Fitting an antibody to a DUF3168 domain-containing protein

How do you grip a surface where acidic and basic side chains sit close together, with small residues and exposed backbone between them? That is the problem posed by this site on a DUF3168 domain-containing protein, which runs from a helix through a loop into a strand. A binder must replace the water it pushes off those polar groups with partners of its own.

Here is the target: MTGQQAITEICKMLDAGNVGIQIFKNRREVNFSGSEYIVVNHLPFPQECGLQEGYANINIHAKDTDTGEPDSGRIDQISALVLPLFKETEDAEGNIYTARLGAEFSLYDDSFVPDEDGTSYQNFKIKVTYYN

And here is our starting antibody Fv: VH: EVKLVESGPELKKPGETVKISCKASGFTDDTLYMNWVKQAPGKGLKWMGWIRMATGETTYADDFKGRFAFSLETSASTAYLQINNLKNEDTATYFCARGTGPHSGFAYWGQGTTLTVSS VL: DIVMTQAPATLSVTPGDRVSLSCRASQSVDIYLYWYQQKSHESPRLLLKYATESISGIPSRFSGSGSGSDFTLTINSVEPEDVGMYYCQNNLNQRSTFGGGTKLEIK

Predicted complex (target, then binder):
Amino acid sequence: MTGQQAITEICKMLDAGNVGIQIFKNRREVNFSGSEYIVVNHLPFPQECGLQEGYANINIHAKDTDTGEPDSGRIDQISALVLPLFKETEDAEGNIYTARLGAEFSLYDDSFVPDEDGTSYQNFKIKVTYYN
Amino acid sequence: EVKLVESGPELKKPGETVKISCKASGFTDDTLYMNWVKQAPGKGLKWMGWIRMATGETTYADDFKGRFAFSLETSASTAYLQINNLKNEDTATYFCARGTGPHSGFAYWGQGTTLTVSS
Amino acid sequence: DIVMTQAPATLSVTPGDRVSLSCRASQSVDIYLYWYQQKSHESPRLLLKYATESISGIPSRFSGSGSGSDFTLTINSVEPEDVGMYYCQNNLNQRSTFGGGTKLEIK
């Protein structure tokens, strides 16, 4: 599995999960003028034999409030639609993930990034466990 | 069973108003979009816009701003297409259609409502 | 709005032929491209989603390829029941647009 294949699948999961906002693969479109959107990209995906781990980013962007603060309420609303998409299965060891394309997609961590251009974003890092 | 059922055929005169219904059944998700699609006789499919079933928010294609209005009756899971001041060019089959997400294709289609506008 | 251009306008074929229908977008639509079949006096039927993905209940002879702005629907072995109109559709920005269609007919 390549990183591009993994993020394509993540984009499909977000669309089927009815997140309801624009989703971009790799980067935002240059001409996009909307106030909220998601960007899905990935870190390096190892291509060795056997069980591998790669990481993808789900970045939820929303315009800051009229006072210049992050719109945490709107980001929380969108996050509540995204997080369950990666929690379809709990195994006997208590691991929580979603299986697609023979790989396991799970929430790894999250971070919040205030932005300098009047938008801020919530990052969800997705661990992708796959066989080569 | 998930299905879309539209109201029956309409015969109208220019200047009149028509209201076409589309009843959704088997859908439990209020985040879905109901799309309207026009097909004039012998012509292709033309997207008219959508209404968000949860909120009543609407978007219209440029050619359908003005005389066209989408609405809904949430208690009956029914969307409506209203066409005011009917013209001969409004003669077409009108479909309601929806997918499973905001960027998805339209997996579900109504049977189409045939509208004939003639003097 | 994104303009979807389909070619050819009409395709006349013999049963068993492998055929390809072209769809081109005026700008990138990424993966948000869909194919429909419409038979005479019927509602459109979704054949493929996300440009290339099969749908349960659709014959395996229908396949899609492409991404971005250039897409192809391939029918590996045309059957007489495949006669009808074929449309591509983009839904990248929640403002959907359809191509003009390709008519498939039997010689």

Nothing here is measured in a lab; every structure and every outcome is computed. Numbering runs sequentially along each chain. Antibody residues are labelled heavy or light, and unlabelled ones belong to the target. Each variant is compared with the parent, the best design so far.

We begin with heavy Ser104 to Ala and light Asp30 to Glu, which make the predicted interaction far weaker. In the parent, the serine's backbone hydrogen-bonds to Asp15, and the aspartate forms a salt bridge with Lys25. Both interactions remain chemically possible, yet the variant cannot be placed reliably, so the contacts offer no explanation.

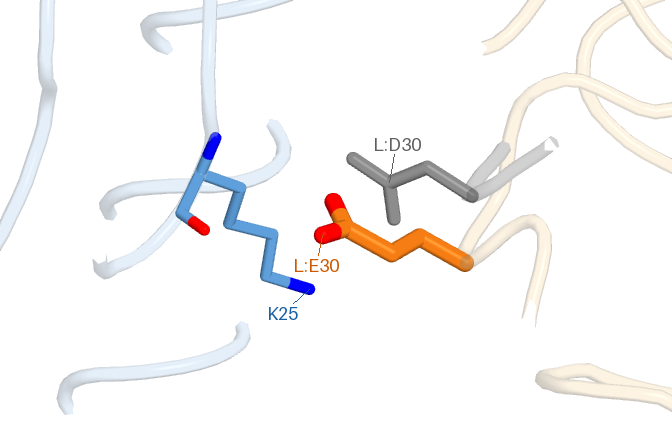
Light Asp30 to Glu beside target Lys25, with the old side chain gray, the new one orange and target residues blue, as in all the close-ups. Only one of the repeated predictions is pictured each time, with dashes for its possible hydrogen bonds; some don't hold up in repeat predictions, and the text doesn't count them.

With heavy Tyr33 to Leu and light Tyr50 to Gln, modelled engagement falls sharply. The heavy tyrosine only grazes Gly20, but the light one, in CDR-L2, lies against Lys12 and hydrogen-bonds to Asp15. Glutamine is polar but has no ring to support the lysine's hydrocarbon stem. That may matter, though no dependable complex emerges.

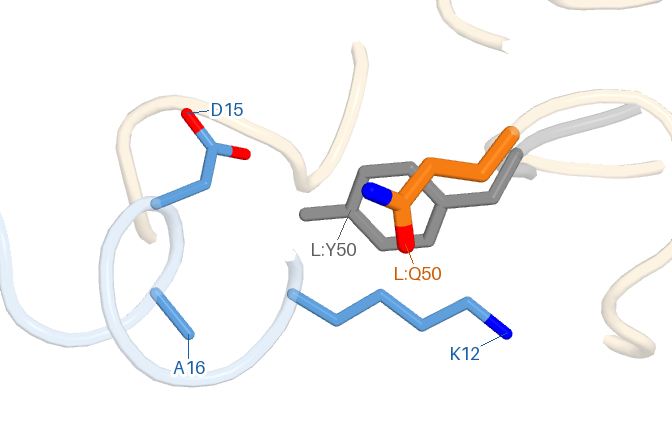
Light Tyr50 to Gln, laid onto the parent's pose, with target Lys12, Asp15 and Ala16.

Heavy Thr100 to Trp and light Thr52 to Asp strengthen the predicted interface, and both carry forward. In CDR-H3, threonine hardly reaches Asp15 and Ala16, whereas tryptophan rests on Ala16, and heavy Pro102 now meets Asp15. Light position 52 makes no lasting contact either way. Covering the alanine's methyl group is a plausible gain, although the substitutions are not tested separately.

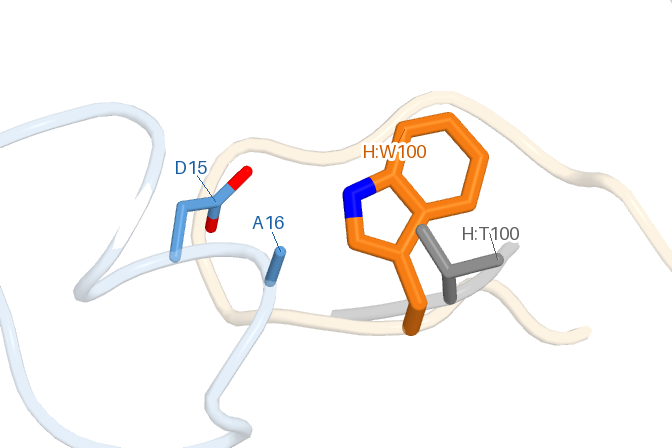
Heavy Thr100 to Trp with target Asp15 and Ala16.

Light Tyr32 to Lys and light Leu92 to Ile are expected to make the binder much less sticky. The original residues merely brush Cys11 and Gln22, respectively, and the variant finds no convincing position. Such faint contacts do not explain so large a loss.

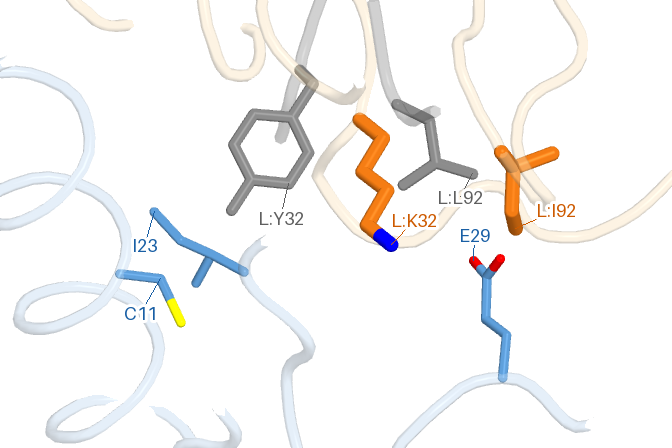
Light Tyr32 to Lys and light Leu92 to Ile with target Cys11, Ile23 and Glu29.

With light Tyr50 to Ala and light Asn93 to Met, predicted binding is badly compromised. The asparagine only skims Gln22, while the tyrosine presses against Lys12 and Asp15 and hydrogen-bonds to the latter. Alanine has neither ring nor hydroxyl, so I suspect that substitution, but the variant's placement is too uncertain to tell.

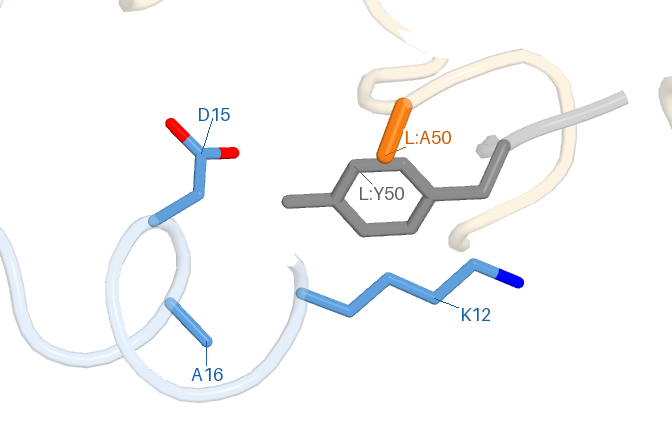
Light Tyr50 to Ala with target Lys12, Asp15 and Ala16.

Bearing heavy Gly101 to Ile and light Tyr34 to Trp, the antibody is predicted to bind far less strongly. Both original residues sit at the fringe of Asp15, and both replacements are larger. Crowding is a reasonable guess, as is lost glycine flexibility, but there is no trustworthy complex to inspect.

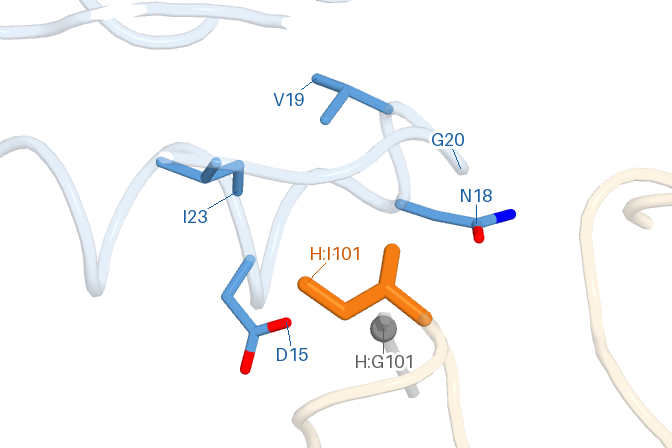
Heavy Gly101 to Ile, laid onto the parent's pose, with target Asp15, Asn18, Val19, Gly20 and Ile23.

Heavy Asp29 to Lys and heavy Trp100 to Met make the computed interaction weaker. In CDR-H1, the aspartate's hydrogen bond to Asn18 becomes simple contact. Methionine gives up Ala16 and only grazes Asp15 and Asn18. Heavy Pro102 also leaves Asp15, though heavy Ser104 gains a hydrogen bond there. A flexible chain seems a poor substitute for the broad ring.

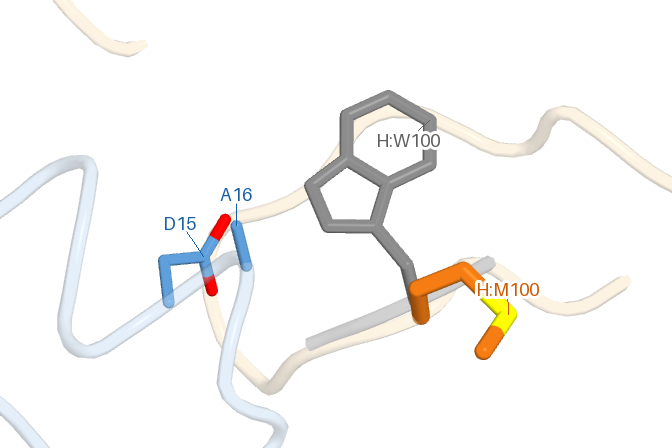
Heavy Trp100 to Met with target Asp15 and Ala16.

With heavy Tyr33 to Phe and light Leu92 to Lys, modelled engagement improves, and this becomes the parent. Phenylalanine forfeits a hydrogen bond that the tyrosine had by now made to the backbone of Gly20. But in CDR-L3, where leucine hardly met Gln22, lysine bonds to it through its own backbone and forms a salt bridge with Glu29. That charge pairing probably outweighs the loss.

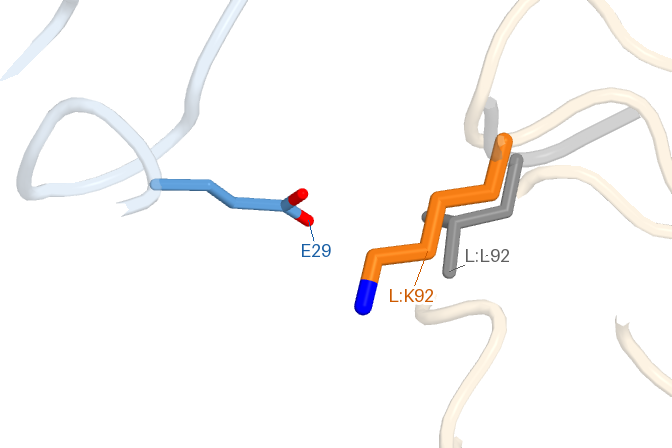
Light Leu92 to Lys with target Glu29.

Heavy Asp29 to Glu and light Tyr50 to Asp greatly weaken the predicted interface, leaving no credible binding geometry. Heavy Asp29 is only marginally touching Asn18 in this parent. The light substitution removes the ring from Lys12 and puts an acid where a hydroxyl bonded to Asp15. Repulsion could add to the cost of losing the ring.

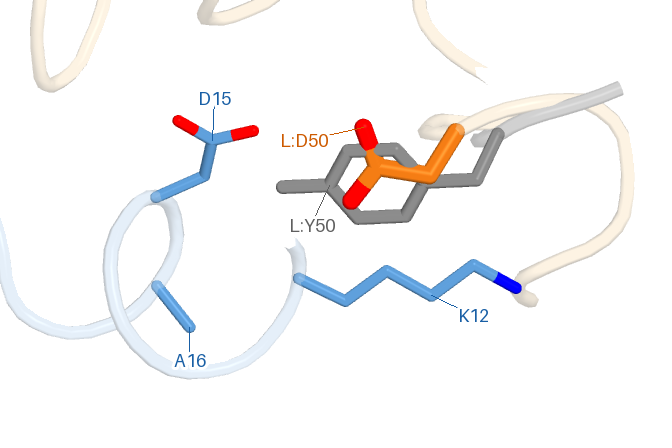
Light Tyr50 to Asp with target Lys12, Asp15 and Ala16.

Light Ile31 to Asn and light Lys92 to Asn leave the binder far less sticky in the prediction. In CDR-L1, isoleucine covers Thr8 and Lys12, but asparagine keeps only Thr8. At light position 92, the salt bridge to Glu29 and the bond to Gln22 vanish. Heavy Asp29 regains its bond to Asn18, apparently too little to offset losing both nonpolar cover and a charge pair.

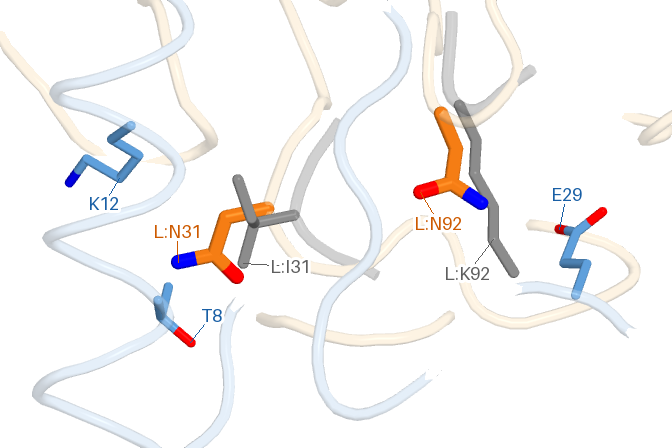
Light Ile31 to Asn and light Lys92 to Asn with target Thr8, Lys12 and Glu29.

With heavy Arg52 to Leu and heavy Pro102 to His, binding is expected to suffer severely. Leucine cannot supply the CDR-H2 arginine's hydrogen bond to the backbone of Gly20. Histidine keeps Gly20 and bonds to Asn18, but abandons the proline's contacts with Asp15 and Ile21. Heavy His103 lets go of Ile23 too, suggesting a wider disturbance of the fit.

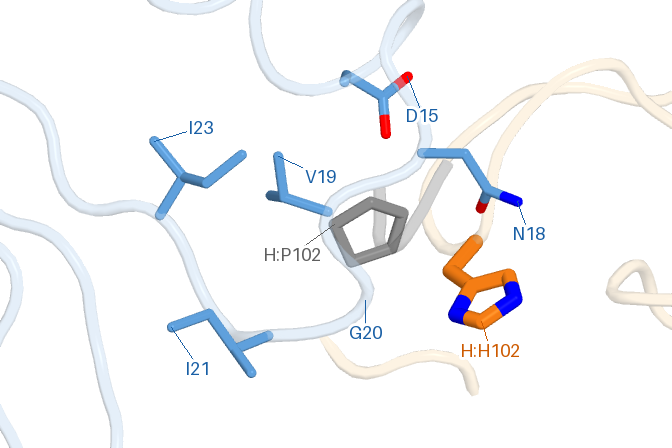
Heavy Pro102 to His with target Asp15, Asn18, Val19, Gly20, Ile21 and Ile23.

Carrying heavy Ser104 to Thr and light Tyr34 to Gly, the antibody binds less strongly in the model. The threonine's backbone bonds to Asp15, which the serine only brushes in this parent, while glycine loses the tyrosine's slight contact there. Meanwhile, heavy Trp100 leaves Ala16, and heavy Pro102 leaves Asp15 and Ile21. Perhaps the tyrosine props up CDR-H3.

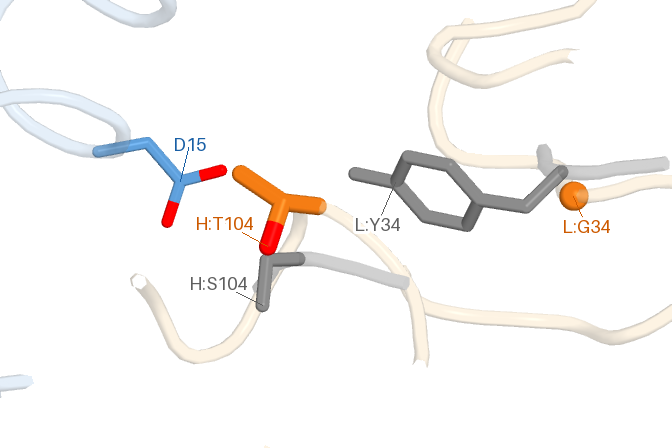
Heavy Ser104 to Thr and light Tyr34 to Gly with target Asp15.

Heavy Pro102 to Leu and heavy His103 to Gln make the predicted interaction stronger, giving a new parent. Leucine keeps Gly20 and Ile21 but releases Asp15. Glutamine retains the histidine's backbone bond to Asp15 and its bond to the backbone of Ile23, while giving up Gln22. Light Gln94 now bonds to Gln22 instead, and heavy Phe33 settles against Gly20. The benefit may lie in this rearrangement.

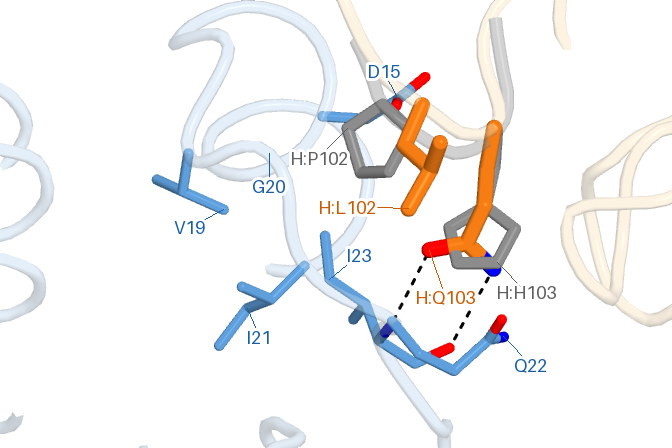
Heavy Pro102 to Leu and heavy His103 to Gln with target Asp15, Val19, Gly20, Ile21, Gln22 and Ile23.

With heavy Ala107 to Glu and light Ile31 to Val, computed engagement improves, and both are kept. Heavy position 107 stays clear of the target, and valine covers Thr8 and Lys12 as isoleucine did. Heavy Leu102 gains a backbone hydrogen bond to Asp15, something proline could never donate, but other contacts with Gly20, Ile23 and Lys12 loosen. The contacts do not clearly account for the gain.

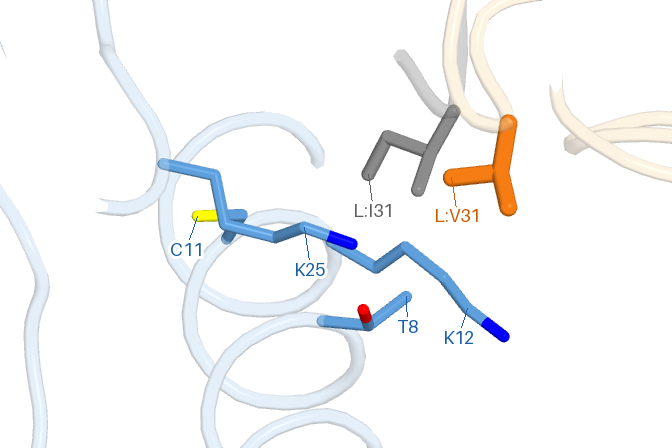
Light Ile31 to Val with target Thr8, Cys11, Lys12 and Lys25.

Heavy Phe33 to Tyr and light Tyr34 to Ser weaken the modelled interface. The restored tyrosine skims Gly20 without recovering its hydrogen bond, and serine loses touch with Asp15. Heavy Trp100 again leaves Ala16, while light Lys92 loses its salt bridge to Glu29 and light Gln94 its bond to Gln22. This fits a supporting role for light Tyr34, without isolating it.

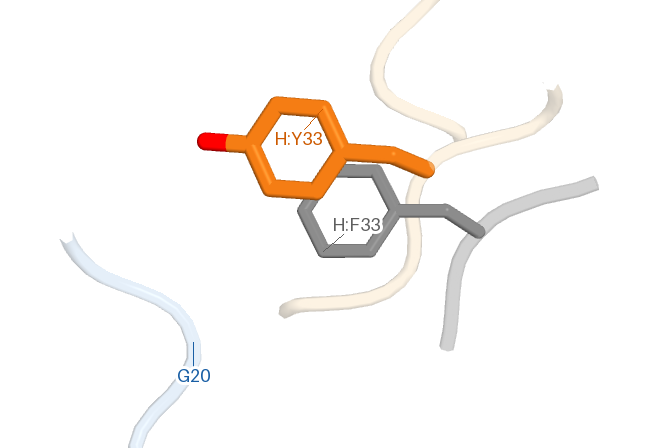
Heavy Phe33 to Tyr with target Gly20.

The best design, then, is the one that added heavy Glu107 and light Val31, and it is predicted to bind far better than the start, with a confidently modelled interface. It also inherits heavy Phe33, Trp100, Leu102 and Gln103, and light Asp52 and Lys92.

Its sequence is: VH: EVKLVESGPELKKPGETVKISCKASGFTDDTLFMNWVKQAPGKGLKWMGWIRMATGETTYADDFKGRFAFSLETSASTAYLQINNLKNEDTATYFCARGWGLQSGFEYWGQGTTLTVSS VL: DIVMTQAPATLSVTPGDRVSLSCRASQSVDVYLYWYQQKSHESPRLLLKYADESISGIPSRFSGSGSGSDFTLTINSVEPEDVGMYYCQNNKNQRSTFGGGTKLEIK

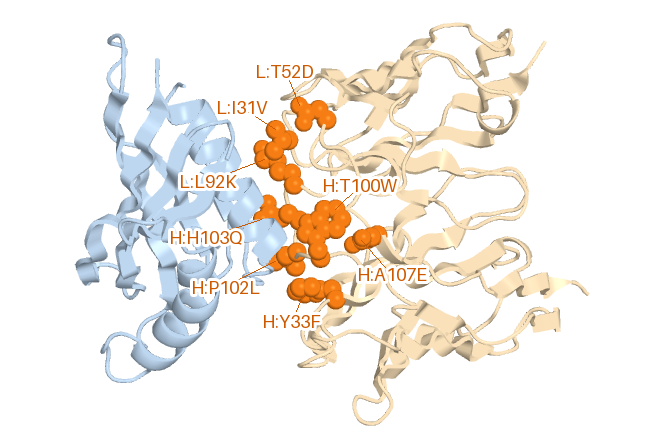
The whole final complex, with the target pale blue, the binder pale orange and side chains that differ from the start as orange spheres.

So what does this target want? The predictions favor surrounding Asp15 with hydrogen-bond donors: the backbone of heavy residues 102 to 104 and the hydroxyl of light Tyr50. They favor nonpolar cover nearby, with a broad ring at heavy 100 over Ala16, leucine at heavy 102 against Gly20 and Ile21, and a branched hydrocarbon at light 31 over Thr8 and Lys12. Heavy Arg52 and Gln103 satisfy exposed target backbone, and light Gln94 partners Gln22. Opposite charges complete the interface, pairing light Asp30 with Lys25, light Glu53 with Lys12, and light Lys92 with Glu29.

Because the substitutions come in pairs, the warnings are inferences. The predictions argue against replacing light Tyr50 or Tyr34, adding bulk at heavy Gly101, putting a polar residue at light 31, or removing the positive side chains at heavy 52 and light 92.